User: Which surface of the target does this minibinder cover? The target is an HTH LytTR-type domain-containing protein from Lactobacillaceae.

Target sequence: MKINFHIDPKLKADHADFWLRELTDHLATIITQLNQKNEVLWCYQDNEINPVACADIVVLQAVGNRIQVDTADKTYAYHARLAHVIDQLPAEFIEASRGTVINYQKIDHLELLGNGKIDVLMTNQQRVQMSRRKIKNLKEKLGI

Starting binder: QEEEIKELKAEIKKLEKYIKDVLNKLFGAIDEPSPDSNERARNYFREIREKREELKALKAKLKELEQ

Co-folded model of the target and the binder:
Amino acid sequence: MKINFHIDPKLKADHADFWLRELTDHLATIITQLNQKNEVLWCYQDNEINPVACADIVVLQAVGNRIQVDTADKTYAYHARLAHVIDQLPAEFIEASRGTVINYQKIDHLELLGNGKIDVLMTNQQRVQMSRRKIKNLKEKLGI
Amino acid sequence: QEEEIKELKAEIKKLEKYIKDVLNKLFGAIDEPSPDSNERARNYFREIREKREELKALKAKLKELEQ
Repeated sequence: MKINFHIDPKLKADHADFWLRELTDHLATIITQLNQKNEVLWCYQDNEINPVACADIVVLQAVGNRIQVDTADKTYAYHARLAHVIDQLPAEFIEASRGTVINYQKIDHLELLGNGKIDVLMTNQQRVQMSRRKIKNLKEKLGI
Repeated sequence: QEEEIKELKAEIKKLEKYIKDVLNKLFGAIDEPSPDSNERARNYFREIREKREELKALKAKLKELEQ
């Protein structure tokens, strides 16, 4: 698909027009997500770009200059630095430790380590240690 | 219908207080561990999730009645 951009500061709102021979399920998903607040990350797997819904993401980890994005059954790479995107993530994402962010709604259970730290067991069976300084972030999110 | 809305708001407030109380117990178990702390933390966390789902349902019902 050929894509062109036109930047005009005079616009009241952004808009997009599509001319398609066919609206595939893949394109319909992408177009629907364009009408929503940034609920998708465009990630790579096997050199292919894929839209990954934030609601499906369990863990984000900084690895070099990239973000490892783990879902229930797949791992992707997001081409950005975690420090630059963390404030743009939906509210269900909390920092568990330096370089690691989790979706608190996808926690399966907590395990206490006896030293004031906890392990957070995610629904995809990943184990993420939460640092003492970050435990209060979980309390605030679980609170009313 | 006005009475039903008042009763629902009261139920929501009661559930919110309950969730807050269980949350304090969960984080108390983290701060002061004991031999059964993992079992208690697992139970408290499960309770919080269940009650947050109940709270969501009550708030949706209230929103529907207030339309």

Model: Its two helices cover a largely hydrophobic patch formed by the target's strand around L110 and L112, its helix around I135 and L142, and its tail ending at I144. All structures and binding effects here are computed, and none is measured.

User: Is the binder expected to be worse after L23→H, in its first helix?

Model: No, it is predicted to bind better. Leucine rests against target K139 and L142. Histidine keeps that contact and adds a hydrogen bond to the K139 backbone, which may explain the gain. Binder F27 also reaches target L142, and I30 reaches I135. This design becomes the running best.

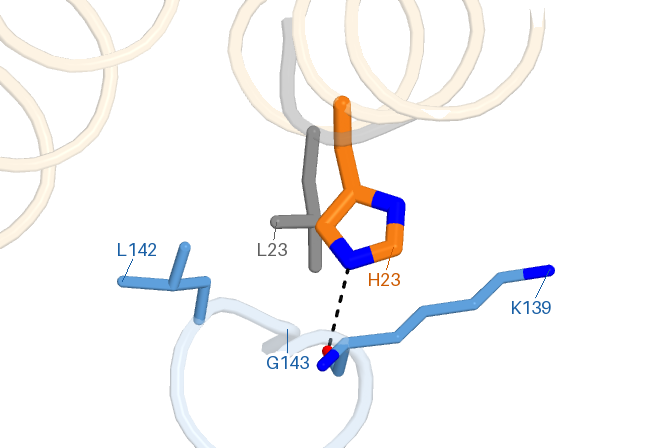
L23→H near target K139, L142 and G143, with the old side chain gray, the new one orange and target residues blue. Dashes in these pictures mark polar contacts in a single prediction; the text counts only contacts that most of the models share.

User: Do R52→K and E54→Y, together in the second helix, do anything to binding?

Model: Yes, they are predicted to strengthen it. Lysine retains arginine's hydrogen bonds to the target backbone at K141, L142 and G143, still touches L142, and now meets I144. Position 54 makes no lasting contact either way. Lysine's fit may help, but neither mutation can be credited alone. Both join the running best.

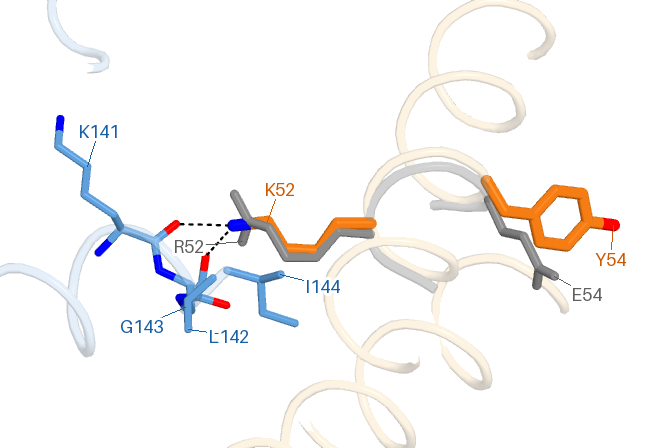
R52→K and E54→Y, with target K141, L142, G143 and I144.

User: Relative to the running best, would H23→L be expected to raise or lower binding?

Model: It is predicted to lower it. Leucine still lies against target K139 and L142, but its side chain cannot hydrogen-bond to the K139 backbone. The reversal supports the idea that this bond matters, and H23 stays.

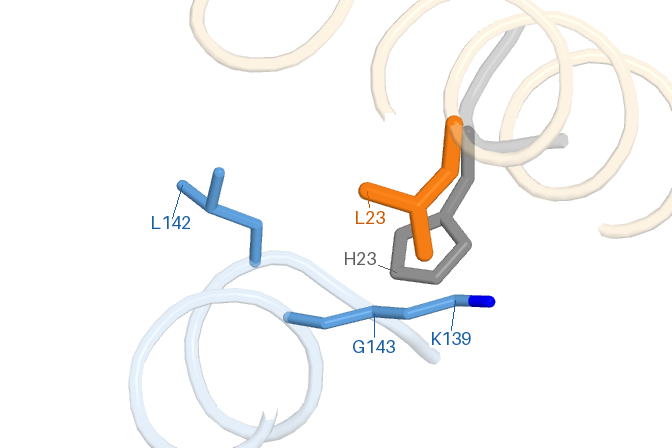
H23→L beside target K139, L142 and G143.

User: Suppose R49→M and A57→V are introduced in the second helix. What happens?

Model: Little change in binding is expected. Arginine's hydrogen bonds to the target backbone at Q105 and I107 give way to methionine's contact with Y104 and Q105, perhaps an even trade. Position 57 stays off the target, while binder F45 loses touch with H109 and K52 with I144. Neither mutation is kept.

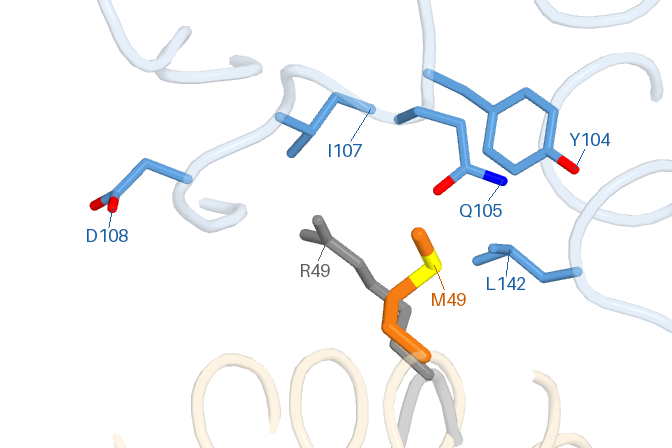
R49→M with target Y104, Q105, I107, D108 and L142.

User: Does A60→M weaken or strengthen the grip?

Model: Neither, the modelled grip is essentially unchanged. This far along the second helix, even the longer methionine finds nothing on the target to hold. A60 remains.

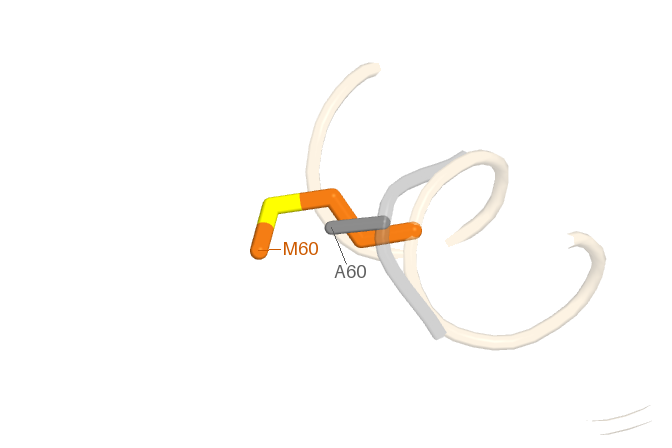
A60→M, with no target residue near enough to draw.

User: Do I30→F and R42→E improve recognition of the target?

Model: No, predicted recognition worsens sharply, and no reliable bound arrangement emerges. In the running best, I30 of the first helix nestles against target G116, I118 and I135, while R42 of the second touches and hydrogen-bonds to H109. A bulky ring could crowd the first site, and a shorter, acidic side chain could lose the bond at the second. Either or both may be responsible, and both are dropped.

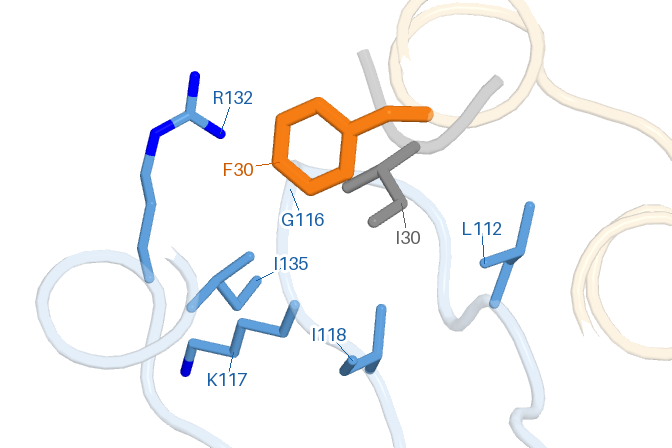
I30→F laid onto the earlier design's pose, among target L112, G116, K117, I118, R132 and I135.

User: Is the binder worse than the running best after A57→V alone?

Model: No, it is predicted to bind about the same. Neither alanine nor valine engages the target from here, so the extra hydrophobic bulk has no partner. It is not retained.

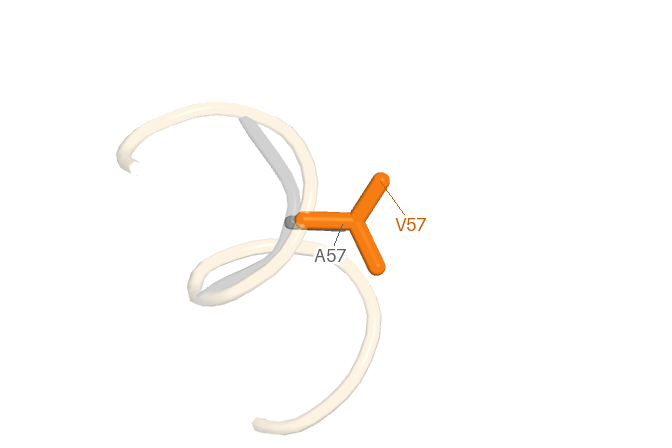
A57→V, with no target residue close enough to show.

User: Do S37→N and K56→A, both in the second helix, affect binding at all?

Model: Not really, they are computed to be neutral. Serine and asparagine alike only graze target L112, and position 56 has no persistent contact with or without its charge. The running best stands.

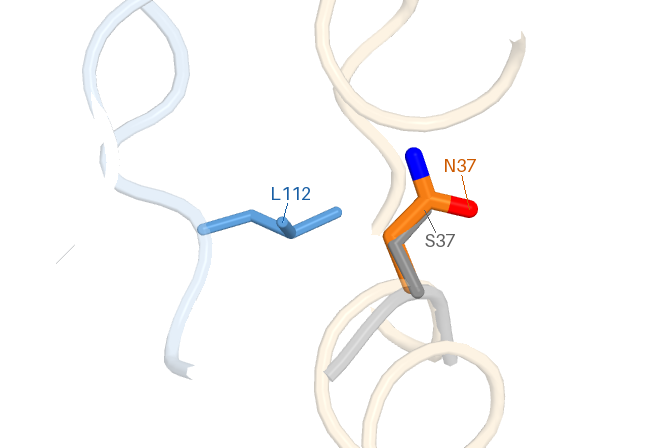
S37→N next to target L112.

User: Would R49→M with E53→P be expected to raise or lower binding?

Model: Neither, it is predicted to stay about the same. Methionine again swaps backbone hydrogen bonds for contact with target Y104 and Q105, and position 53 stays clear of the target. Binder L55 picks up target I144 as I30 loses G116. Arginine seems replaceable here, but the pair is not adopted.

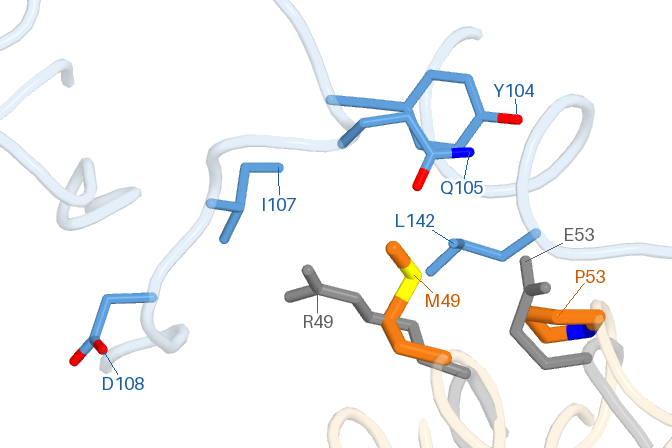
R49→M and E53→P, with target Y104, Q105, I107, D108 and L142.

User: Suppose E53→P goes in by itself. What happens to binding?

Model: Very little, according to the prediction. Neither residue holds the target, though binder R49 shifts a backbone hydrogen bond from target Q105 to Y104. Proline usually strains a helix, and the contacts don't explain why it is tolerated. E53 stays.

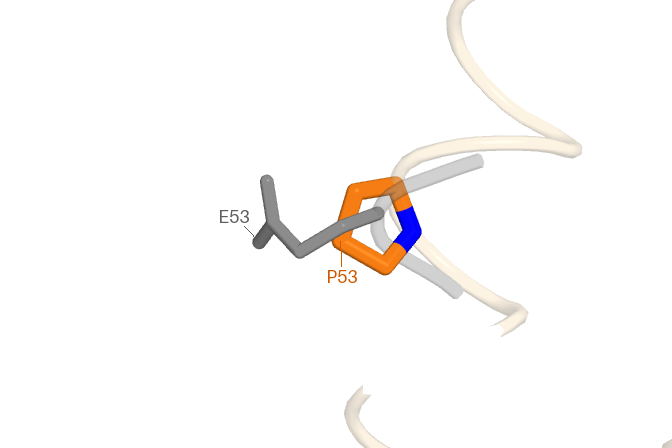
E53→P, with no target residue within drawing range.

User: Do S37→N and N38→Q weaken or strengthen the grip?

Model: Neither, the predicted grip is much the same. Position 37 still only brushes target L112. Beside it, N38 touches E111 and L112 and hydrogen-bonds to the L112 backbone. The longer glutamine keeps that bond and adds one to the L110 backbone, but no longer leans on L112, which binder P33 now meets. These changes may cancel out, and neither mutation is carried forward.

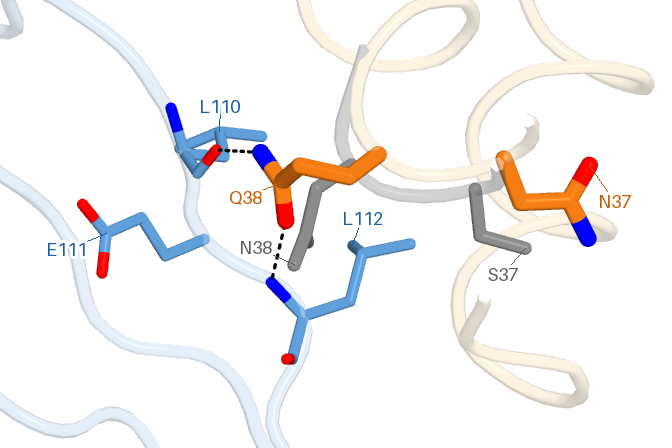
N38→Q and S37→N along target L110, E111 and L112.

User: Does A41→D, in the second helix, improve recognition?

Model: No, predicted recognition is far worse, with no trustworthy complex to inspect. The alanine's methyl group sits against target L112. Aspartate would probably force a larger, charged group onto that hydrophobic side chain, where shedding water is costly. A41 is kept.

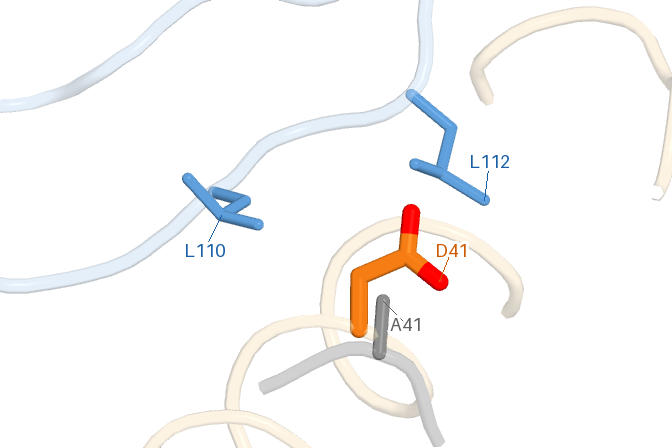
A41→D overlaid on the earlier design's pose, by target L110 and L112.

User: Is the binder worse after L26→F and K52→S?

Model: Yes, it is predicted to bind much worse, and its placement becomes uncertain. L26, in the first helix, rests on target L110, where a rigid ring may not fit. Serine is probably too short to replace lysine's bonds to the backbone of target K141 through G143. The two effects cannot be separated, and neither mutation is kept.

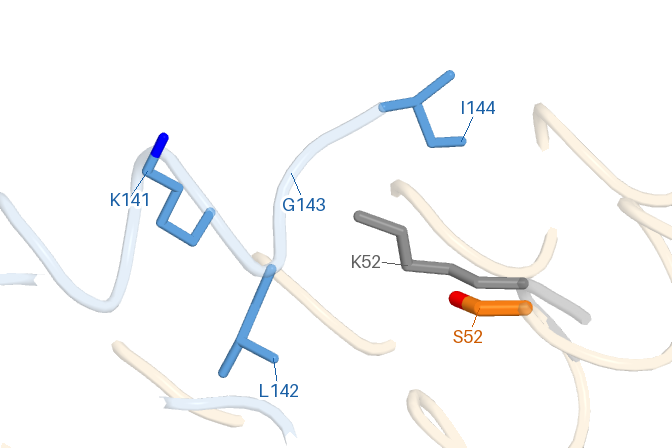
K52→S near target K141, L142, G143 and I144.

User: Does E50→R do anything to binding?

Model: Not really, it is neutral in the prediction. This second-helix position forms no steady contact before or after, which probably explains why reversing its charge matters so little. The running best keeps E50.

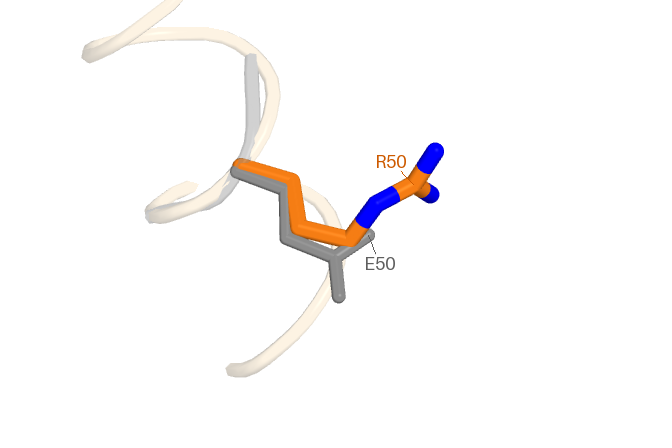
E50→R, with no target residue near enough to appear.

User: Would L26→Y be expected to raise or lower binding?

Model: It is predicted to lower it greatly, and the binder cannot be placed with confidence. Leucine's contact with target L110 seems to leave little room for a ring. That fits the design containing phenylalanine here too, although only tyrosine appears on its own. L26 stays.

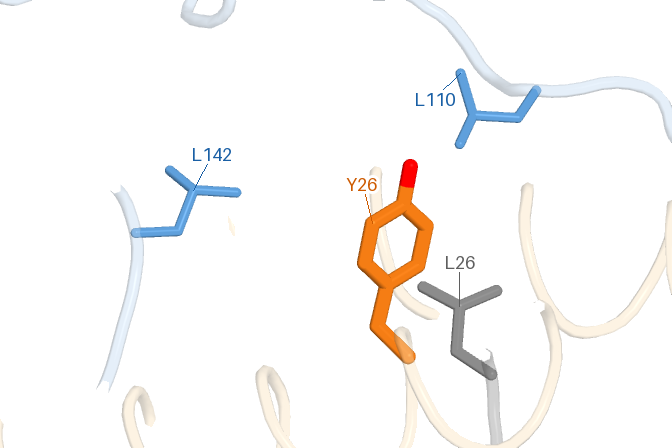
L26→Y beside target L110 and L142.

User: Suppose I30→S is introduced. What happens?

Model: Binding is expected to weaken severely, and no dependable binding mode is found. Small, polar serine would likely leave a gap where isoleucine meets target G116, I118 and I135. Together with the phenylalanine design, whose second mutation clouds the comparison, this suggests that both size and hydrophobicity matter. I30 is retained.

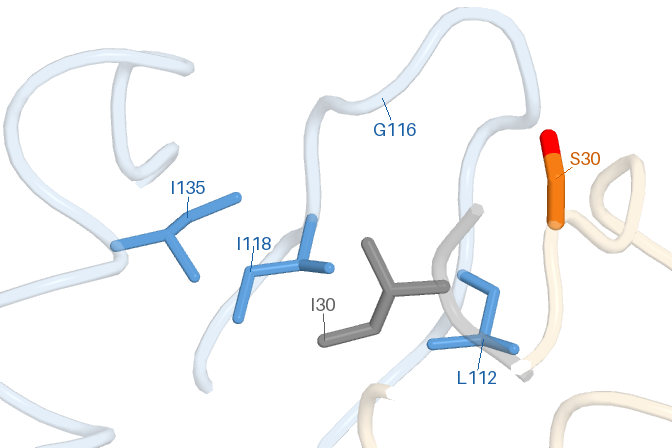
I30→S superimposed on the earlier design's pose, with target L112, G116, I118 and I135.

User: Which design is best overall?

Model: The one carrying L23→H, R52→K and E54→Y. It is predicted to bind far better than the start, with a confidently modelled interface.

Its sequence: QEEEIKELKAEIKKLEKYIKDVHNKLFGAIDEPSPDSNERARNYFREIREKKEYLKALKAKLKELEQ

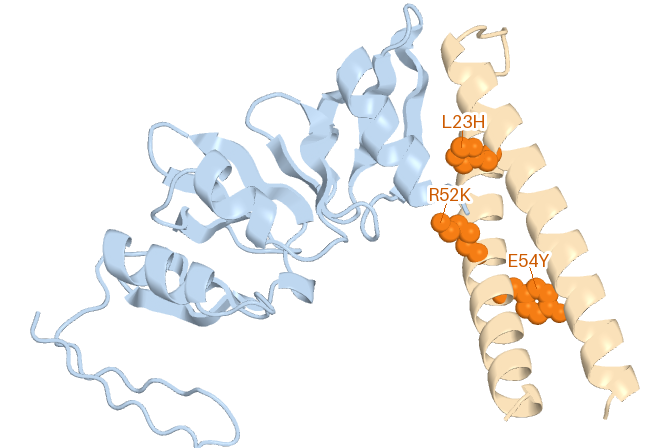
The whole final complex, with the target pale blue, the binder pale orange and side chains that differ from the start as orange spheres.

User: So what does this target want from a binder?

Model: The predictions favor a closely fitted hydrophobic core: leucine at binder position 26 against target L110, isoleucine at 30 against I118 and I135, and a small alanine at 41 against L112. Binder F27 and F45 fill out that core, and E16 and I19 cover target I144, though these four are never varied.

Around the core, they favor side chains that reach the target's backbone: histidine at 23 for K139, an amide at 38 for L112, and lysine at 52 for K141 through G143, whose benefit is seen only alongside Y54. Binder R42 bonds to target H109 and is prudent to keep, while 49 accepts arginine or methionine.

They argue against an aromatic ring at 26, a small polar residue at 30 and a negative charge at 41, and less certainly against F30, E42 and S52. The mutations at 37, 50, 53, 56, 57 and 60, on the edge of the interface or away from it, offer no predicted gain.